Researcher: One cysteine marks out this site on peptide deformylase, an enzyme that uses it to help hold a catalytic metal. The binder has 63 residues, with two helices and a short tail.

Target: MSIRSVLRIGHPSLRGRSTEIPDDWFGSQRLQTLIDDLFDTKSACSGAGIAAPQIGEPWRVFVLGMKHNPRYPEAPPLPERVVINPVFKAIGEESTTFWEGCLSVPGLRGEVKRSKYIHLQYQDQDGASHQEELEGFHARAIQHEVDHLDGVFFTDRLTRTVAFGFIDELQAHGLIP

Starting binder: MSFDPFRFFDAIIERYDELYREYQRRFRRLARNGEPPSDSDRELMRRLERLPPWVHMIAMMEF

Here is the predicted structure of the unmutated complex.
């Protein structure tokens, strides 16, 4: 269990396609250590999610979760979730547009259009298969993290080239909440 | 689990998006024309200010 360095955009490893976790890894210490390191690193960075390639581990694994923030007492915590070998498809053609940020692109935000509804297939940390239909911000988060596994960043999907900037500047000028 | 925090966030994002698009349209017009805001324009501003402050937290999230 350790806090890992987060690789930043420009590092060449971030642009590759990550490898599926093989069936015989489930239940291994190797996989559990990877998952623990992802959670520890995400928590240390105050992130809502992190994908394994962001810590230099090119495996198709990401985690989500964010503990309760006392500055926002009405906002619920995001429960921890482990997603391994994900595959998703859009359901329909509806999309949503909102600002995204990434631990590998610190301090910056970009406006990105994502599918509003997705069907997700994945394995949990025990190797059991699951299917879910997700929508809205949850679907956005999943699509963002799956992109990392394919070497794609939110900066590749901006609605417009100029819909991108430092979050403090965007907030100061009323361009982002 | 019956509670989904993402649905809670979705409700806030949807309400924000509705108001924010109208805000941008009106205030670009006012700036362009040099006009003071109307009572209707000021009410829209007050509605945006009354949105829960954690819409900011959602925009701050990093993945």
């Amino acid at each position: 269990m350790s806090i890992r360095s987060v690789l930043r955009i420009g590092h060449p490893s971030l642009r590759g396609r990550s490898t599926e976790i093989p069936d015989d890894w489930f239940g291994s210490q190797r996989l559990q250590t990877l998952i623990d390191d992802l959670f520890d690193t995400k928590s240390a960075c105050s992130g809502a999610g992190i994908a394994a390639p962001q810590i230099g581990e090119p495996w198709r694994v990401f985690v989500l979760g964010m503990k309760h923030n006392p500055r926002y007492p009405e906002a619920p915590p995001l429960p921890e979730r482990v997603v391994i070998n994900p595959v998703f498809k859009a359901i329909g053609e509806e999309s949503t547009t909102f600002w995204e940020g990434c631990l590998s692109v610190p301090g910056l935000r970009g406006e990105v259009k994502r599918s509003k509804y997705i069907h997700l297939q994945y394995q949990d940390q025990d190797g059991a298969s699951h299917q879910e239909e997700l929508e809205g911000f949850h679907a956005r988060a999943i699509q963002h993290e799956v992109d990392h596994l394919d070497g794609v960043f939110f900066t590749d999907r901006l609605t417009r080239t100029v819909a991108f900037g430092f979050i403090d500047e965007l907030q100061a000028h009323g361009l982002i909440p | 689990m019956s509670f989904d925090p993402f649905r809670f966030f979705d409700a806030i994002i949807e309400r924000y998006d509705e108001l924010y698009r109208e805000y941008q349209r009106r205030f670009r017009r006012l700036a362009r024309n040099g006009e003071p805001p109307s009572d209707s324009d000021r009410e829209l501003m007050r509605r945006l200010e009354r949105l829960p402050p954690w819409v900011h937290m959602i925009a701050m999230m990093e993945f």

How does it sit?

Modeller: The binder's helices meet a largely hydrophobic surface around target Phe137, and its tail reaches in beside that cysteine, Cys102. All the structures and binding effects here come from computation, not measurement. Each step is compared with the working design, the best so far.

Researcher: What does Glu62Met do in the tail?

Modeller: Predicted binding is about unchanged. Methionine loses the salt bridge to target Arg109 but still lies against Gly101, Cys102 and Leu103, and adds a backbone hydrogen bond to Gly49. The charge seems dispensable, but Glu62 stays.

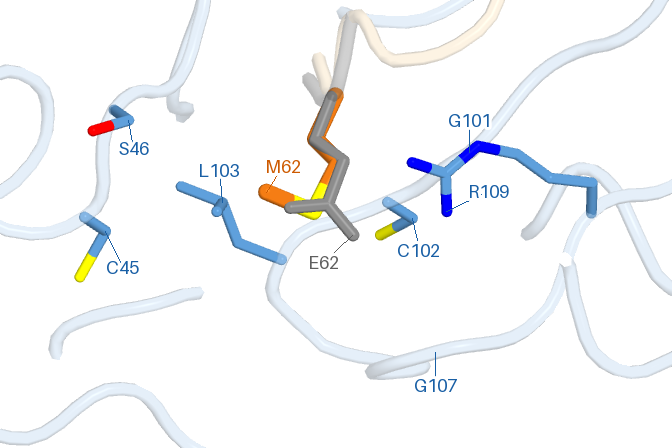
Glu62Met near target Cys102 and Arg109, with the old side chain gray, the new one orange and target residues blue. The close-ups each come from a single predicted structure, whose polar contacts are dashed; the description keeps to bonds found in a majority of the models.

Researcher: And Arg7Tyr, Met61Thr, Glu62Ala and Phe63Ile together?

Modeller: They are predicted to weaken binding, and the binder's placement becomes uncertain. The original residues supplied salt bridges to target Glu135 and Arg109, and packing against Ala48, Phe137 and His144. Shrinking the tail's side chains may leave its pocket underfilled, though no single mutation can be blamed.

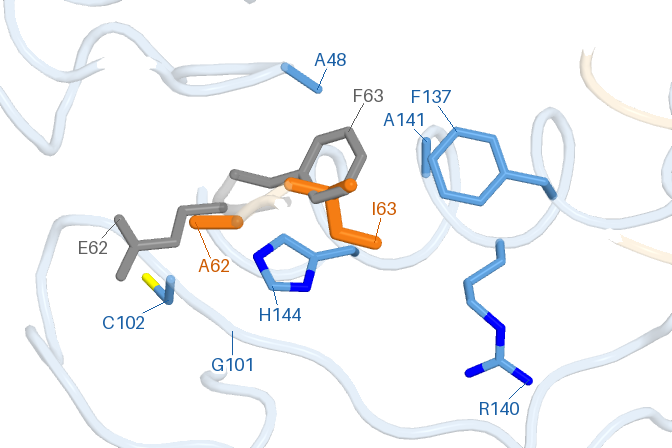
Phe63Ile and Glu62Ala near target Cys102, Phe137 and His144.

Researcher: What about Arg7Tyr with Phe9Asn, Trp54Val and Met57Asn?

Modeller: This variant is predicted to bind more weakly, with no reliable structure. Besides Arg7's salt bridge, it gives up large side chains covering target Tyr72, Ala75, Pro76 and Leu78. Polar asparagines and a small valine probably cover that loop poorly.

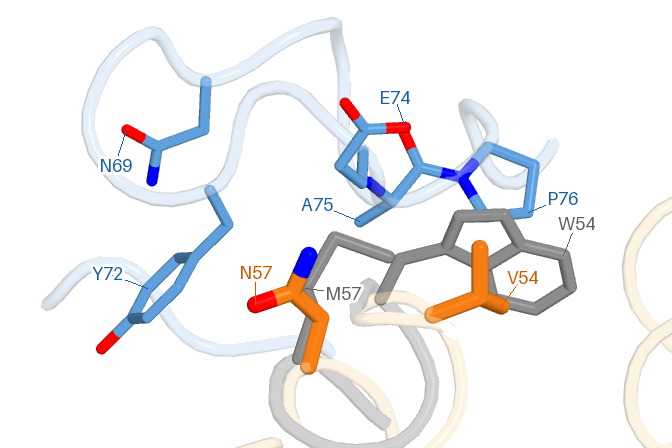
Met57Asn and Trp54Val near target Tyr72, Ala75 and Pro76.

Researcher: Take Phe6Asp, Ile13Val, Tyr16Phe and Val55Tyr.

Modeller: The modelled interface deteriorates, and its geometry is uncertain. Phe6, in the first helix, rested on target Leu78, Phe137 and His138, where burying a negative charge would plausibly be costly. The other mutations, facing target Phe98 and Pro177, may contribute.

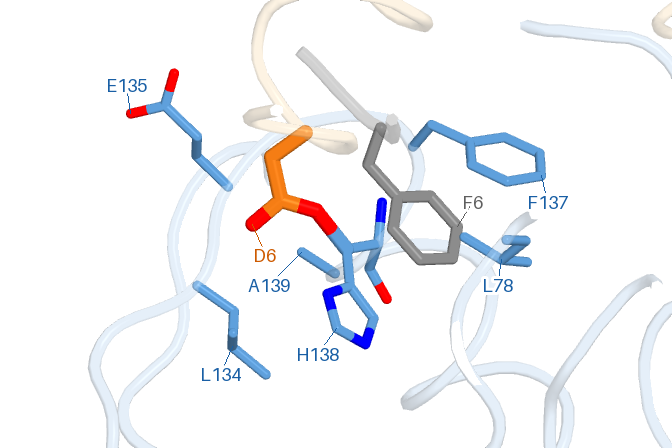
Phe6Asp near target Leu78, Phe137 and His138.

Researcher: How do Phe6His, Tyr20Gly, Pro53Lys and Val55Ala fare?

Modeller: Predicted binding holds roughly level. His6 hydrogen-bonds to target His138 but leaves Leu78 and Phe137, while Gly20 loses the tyrosine's hydrogen bonds to target Gly174 and Leu175. Lys53 gains a salt bridge to target Glu74, and Ala55 settles against Pro177. Gains may offset losses, and none is kept.

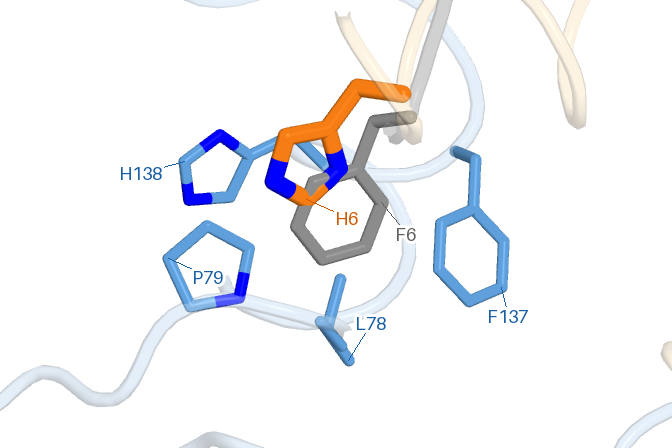
Phe6His near target Leu78, Phe137 and His138.

Researcher: What about Phe8Tyr in the first helix?

Modeller: It makes little difference to predicted binding. Either ring rests on target Pro76, and the added hydroxyl finds no partner on the target. Phe8 stays.

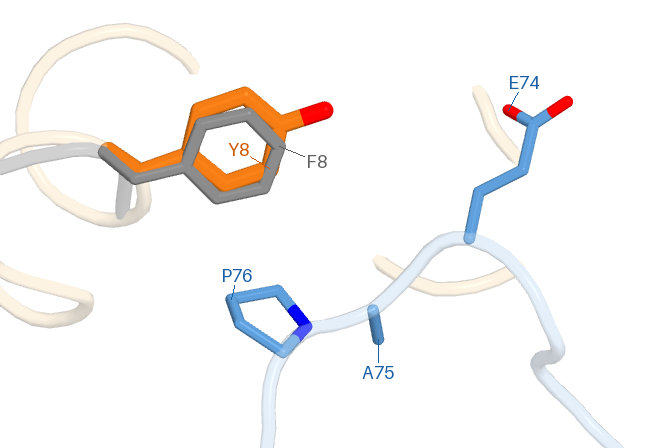
Phe8Tyr beside target Pro76.

Researcher: And Ala31Lys, late in that helix?

Modeller: It is predicted to strengthen binding. Neither residue touches the target consistently, so contacts don't explain the gain. Lys31 enters the working design.

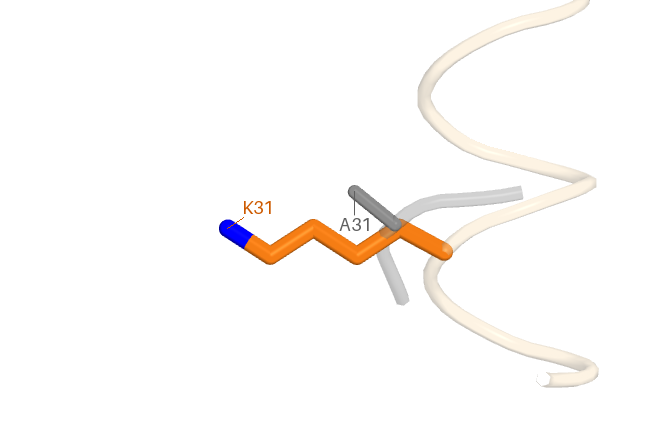
Ala31Lys, with the old binder overlaid on the new pose and no target residue close enough to draw.

Researcher: What does Ile58Phe do in the second helix?

Modeller: Predicted binding is weaker. Isoleucine fitted against target Phe98 and Phe137, whereas the variant has no dependable placement. A rigid ring may be too bulky there.

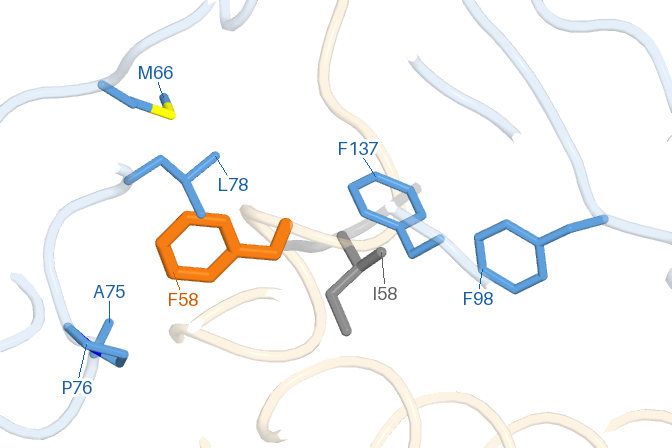
Ile58Phe near target Phe98 and Phe137.

Researcher: Consider Phe6Leu, Ile58Met, Ala59Lys and Met61Leu.

Modeller: They are predicted to impair binding severely, leaving the arrangement unresolved. Binder residues 6, 58 and 61 all touched target Phe137, so several contacts with one ring are reshaped at once. Lysine also brings positive charge near target Arg109. Either could hurt.

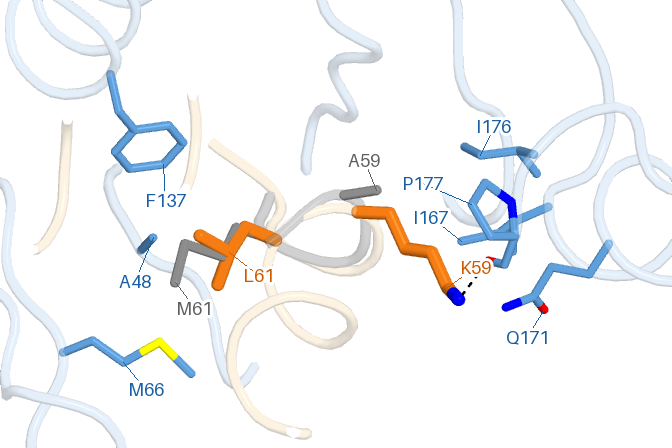
Met61Leu and Ala59Lys near target Ala48, Phe137 and Ile176.

Researcher: What about Phe6Thr alone?

Modeller: The variant is predicted to bind more weakly, and cannot be placed with confidence. Threonine is probably too short to span target Leu78, Phe137 and His138. Since histidine was tolerated in combination, I infer that this position prefers a ring.

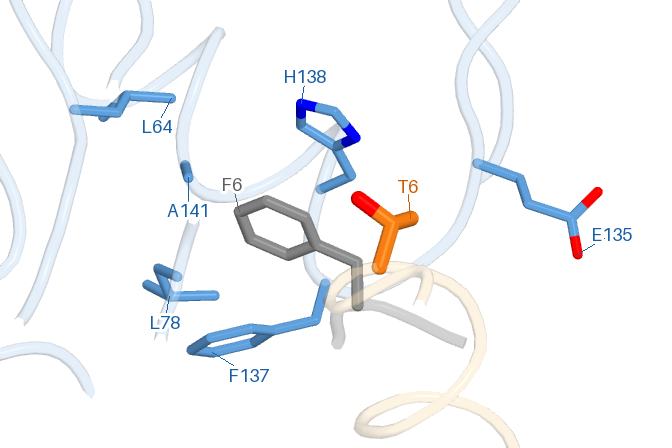
Phe6Thr overlaid on the earlier design's pose, near target Leu78, Phe137 and His138.

Researcher: And His56Met in the second helix?

Modeller: The modelled interface improves. Histidine hydrogen-bonded to target Gln171 and the backbone of Pro177. Methionine gives up those bonds, stays against Gln171 and reaches Ile167, while binder Pro52 gains contact with target Pro177. Nonpolar packing may suit this patch better. Met56 is carried forward.

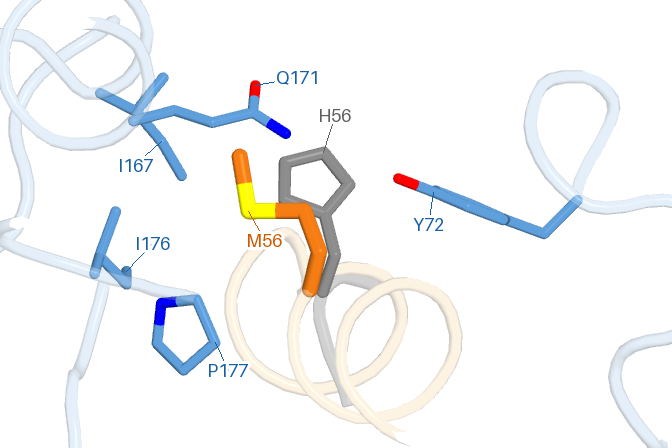
His56Met near target Ile167, Gln171 and Pro177.

Researcher: What does Ala59Ile do, a turn further along?

Modeller: Predicted binding barely moves. Isoleucine keeps alanine's contacts with target Phe98 and Ile176 and its backbone hydrogen bond to Arg109, and adds packing on Trp99 and Arg109. Binder Met56 shifts from target Ile167 to Pro177. There is room, but no clear gain, so Ala59 stays for this step.

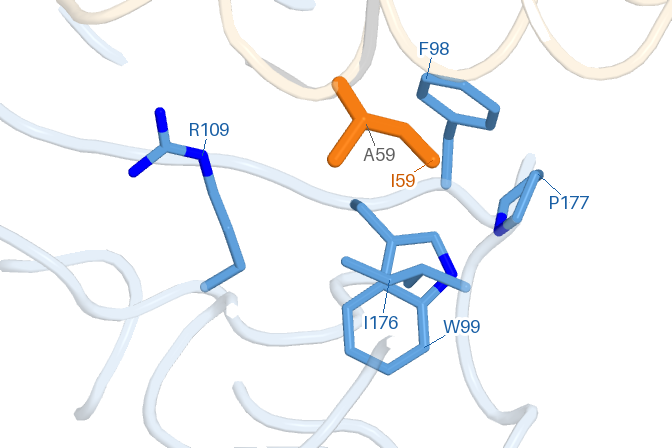
Ala59Ile near target Phe98, Trp99 and Arg109.

Researcher: How about Phe63Asn, at the tail's tip?

Modeller: Predicted binding is much weaker, with no trustworthy placement. Phenylalanine sat among target Ala48, Leu64, Phe137, Ala141, His144 and Glu145, its backbone bonded to Gly101 and Leu103. A small polar amide probably cannot fill that pocket and anchor the tail.

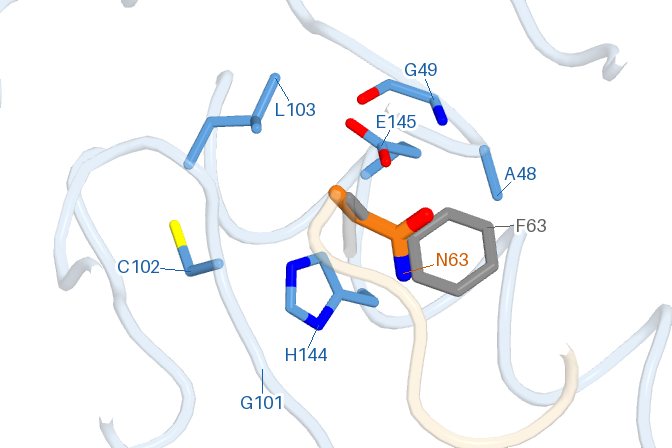
Phe63Asn near target Ala48, Leu103 and His144.

Researcher: And Glu14Val in the first helix?

Modeller: It is predicted to weaken binding sharply. Neither residue makes lasting target contact, and the small shifts elsewhere don't explain the loss. Valine's poor fit to helices, or the missing negative charge near target Lys116, might matter.

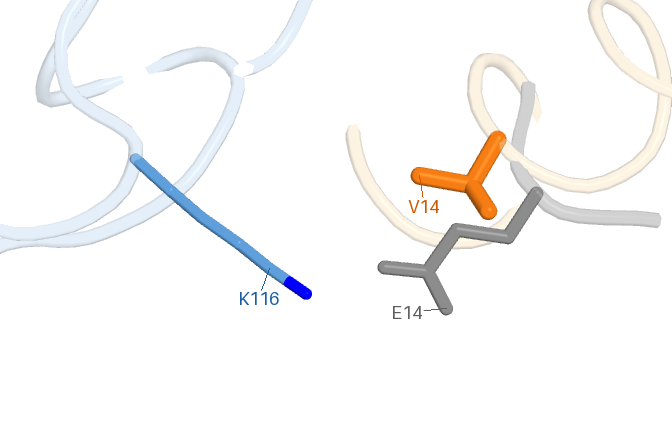
Glu14Val near target Lys116.

Researcher: Take Glu14Leu, Tyr16Phe, Ala59Leu and Phe63Tyr.

Modeller: The modelled interface deteriorates badly, and no clear arrangement emerges. Glu14 is lost again, the residues facing target Pro177 and Phe98 change, and a hydroxyl is added to the ring that filled the pocket by His144. Crowding there is plausible, but the effects cannot be separated.

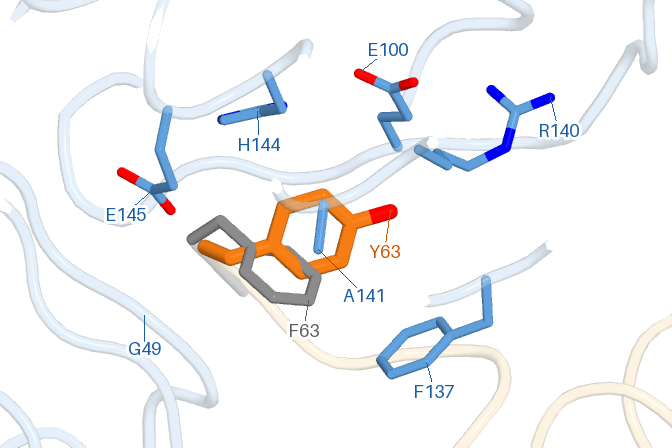
Phe63Tyr near target Phe137, Ala141 and His144.

Researcher: What about Pro52Ala, early in the second helix?

Modeller: It is predicted to bind far more tightly. Both residues touch target Pro177, so the contacts offer no explanation. Removing proline's constraint may let the helix settle better. Ala52 joins the working design.

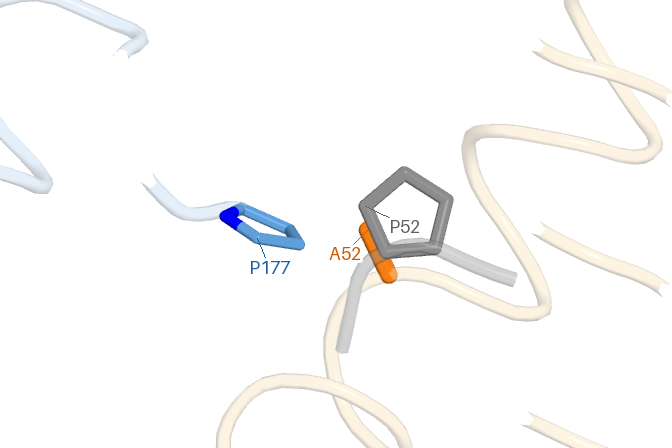
Pro52Ala beside target Pro177.

Researcher: And Phe9Met in the first helix?

Modeller: Predicted binding is essentially the same. Methionine keeps target Phe137 but loses Pro76 and Leu78, suggesting that a ring is optional here. The working design is unchanged.

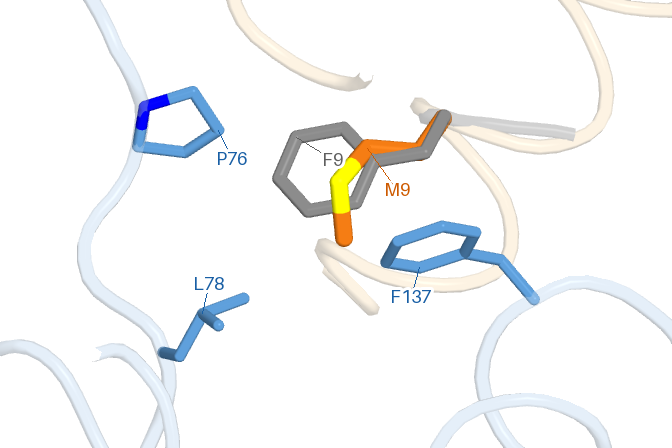
Phe9Met near target Pro76, Leu78 and Phe137.

Researcher: What happens with Phe6Trp, Phe9Met, Tyr23Lys and Ala59Ile together?

Modeller: They are predicted to improve binding. Trp6 keeps phenylalanine's partners and also reaches target Ala141. Met9 lies on target Leu78 and Phe137, Ile59 again adds Trp99 and Arg109, and position 23 has no lasting contact before or after. Phe9Met and Ala59Ile were each neutral alone, which makes the larger ring a tempting explanation, but nothing isolates it. All four are kept.

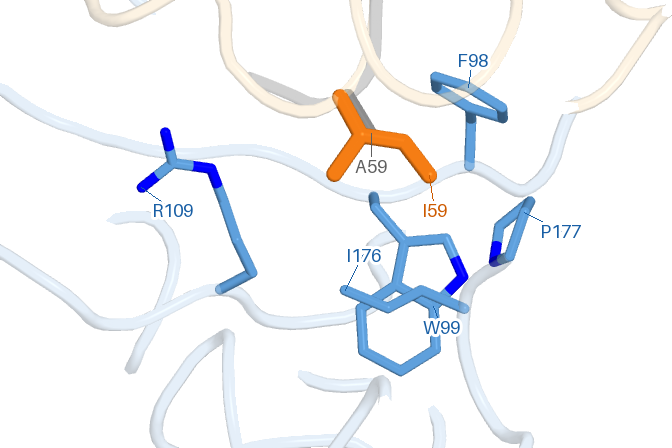
Ala59Ile near target Phe98, Trp99, Arg109 and Ile176.

Researcher: And Met56Phe?

Modeller: The modelled interface is neither clearly better nor worse. The ring keeps target Ile176 and adds Tyr72, Ile167 and Gln171, but both it and binder Ala52 lose target Pro177. That looks like an even trade, so Met56 stays.

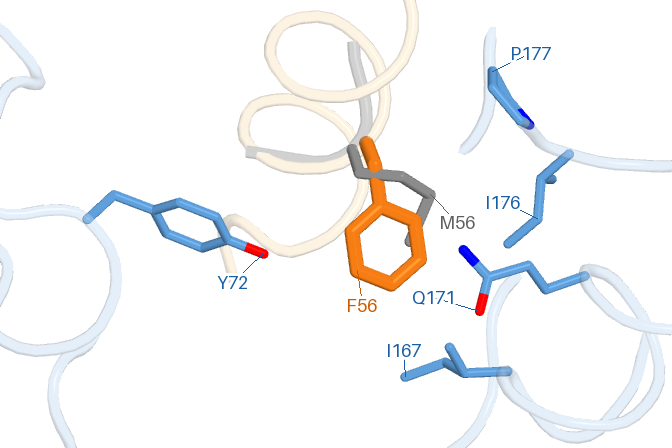
Met56Phe near target Tyr72, Ile167, Gln171 and Ile176.

Researcher: Which design comes out best?

Modeller: The one carrying Phe6Trp, Phe9Met, Tyr23Lys, Ala31Lys, Pro52Ala, His56Met and Ala59Ile. It is predicted to bind far more tightly than the start, with a confidently modelled interface.

Final binder: MSFDPWRFMDAIIERYDELYREKQRRFRRLKRNGEPPSDSDRELMRRLERLAPWVMMIIMMEF

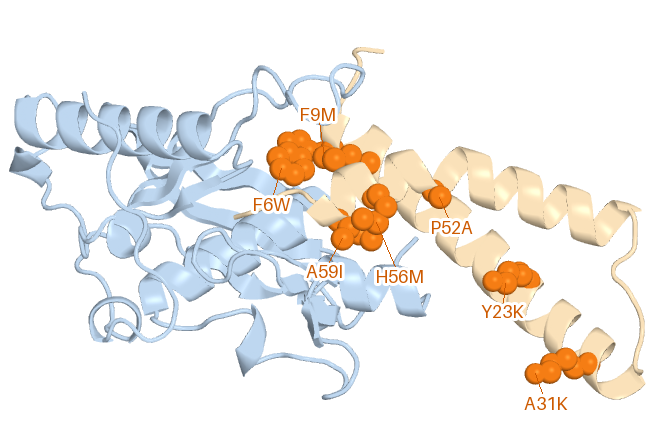
The final complex, with the target pale blue, the binder pale orange and side chains that differ from the start as orange spheres.

Researcher: So what does this target want from a binder?

Modeller: The predictions favor a hydrophobic cluster around target Phe137: an aromatic residue at binder position 6, methionine or phenylalanine at 9, isoleucine at 58, and the retained Ile13 and Met61. Phe63 should fill the pocket by target His144, while the tail's backbone bonds to Ala48, Gly101 and Leu103. Binder position 62 accepts glutamate or methionine.

Toward the target's C-terminus, they favor alanine over proline at binder position 52, methionine or phenylalanine at 56, and alanine or isoleucine at 59. Glu14 and Lys31 are favored too, despite making no lasting contact. The changes to avoid are small polar residues at 6 or 63, phenylalanine at 58 and valine at 14.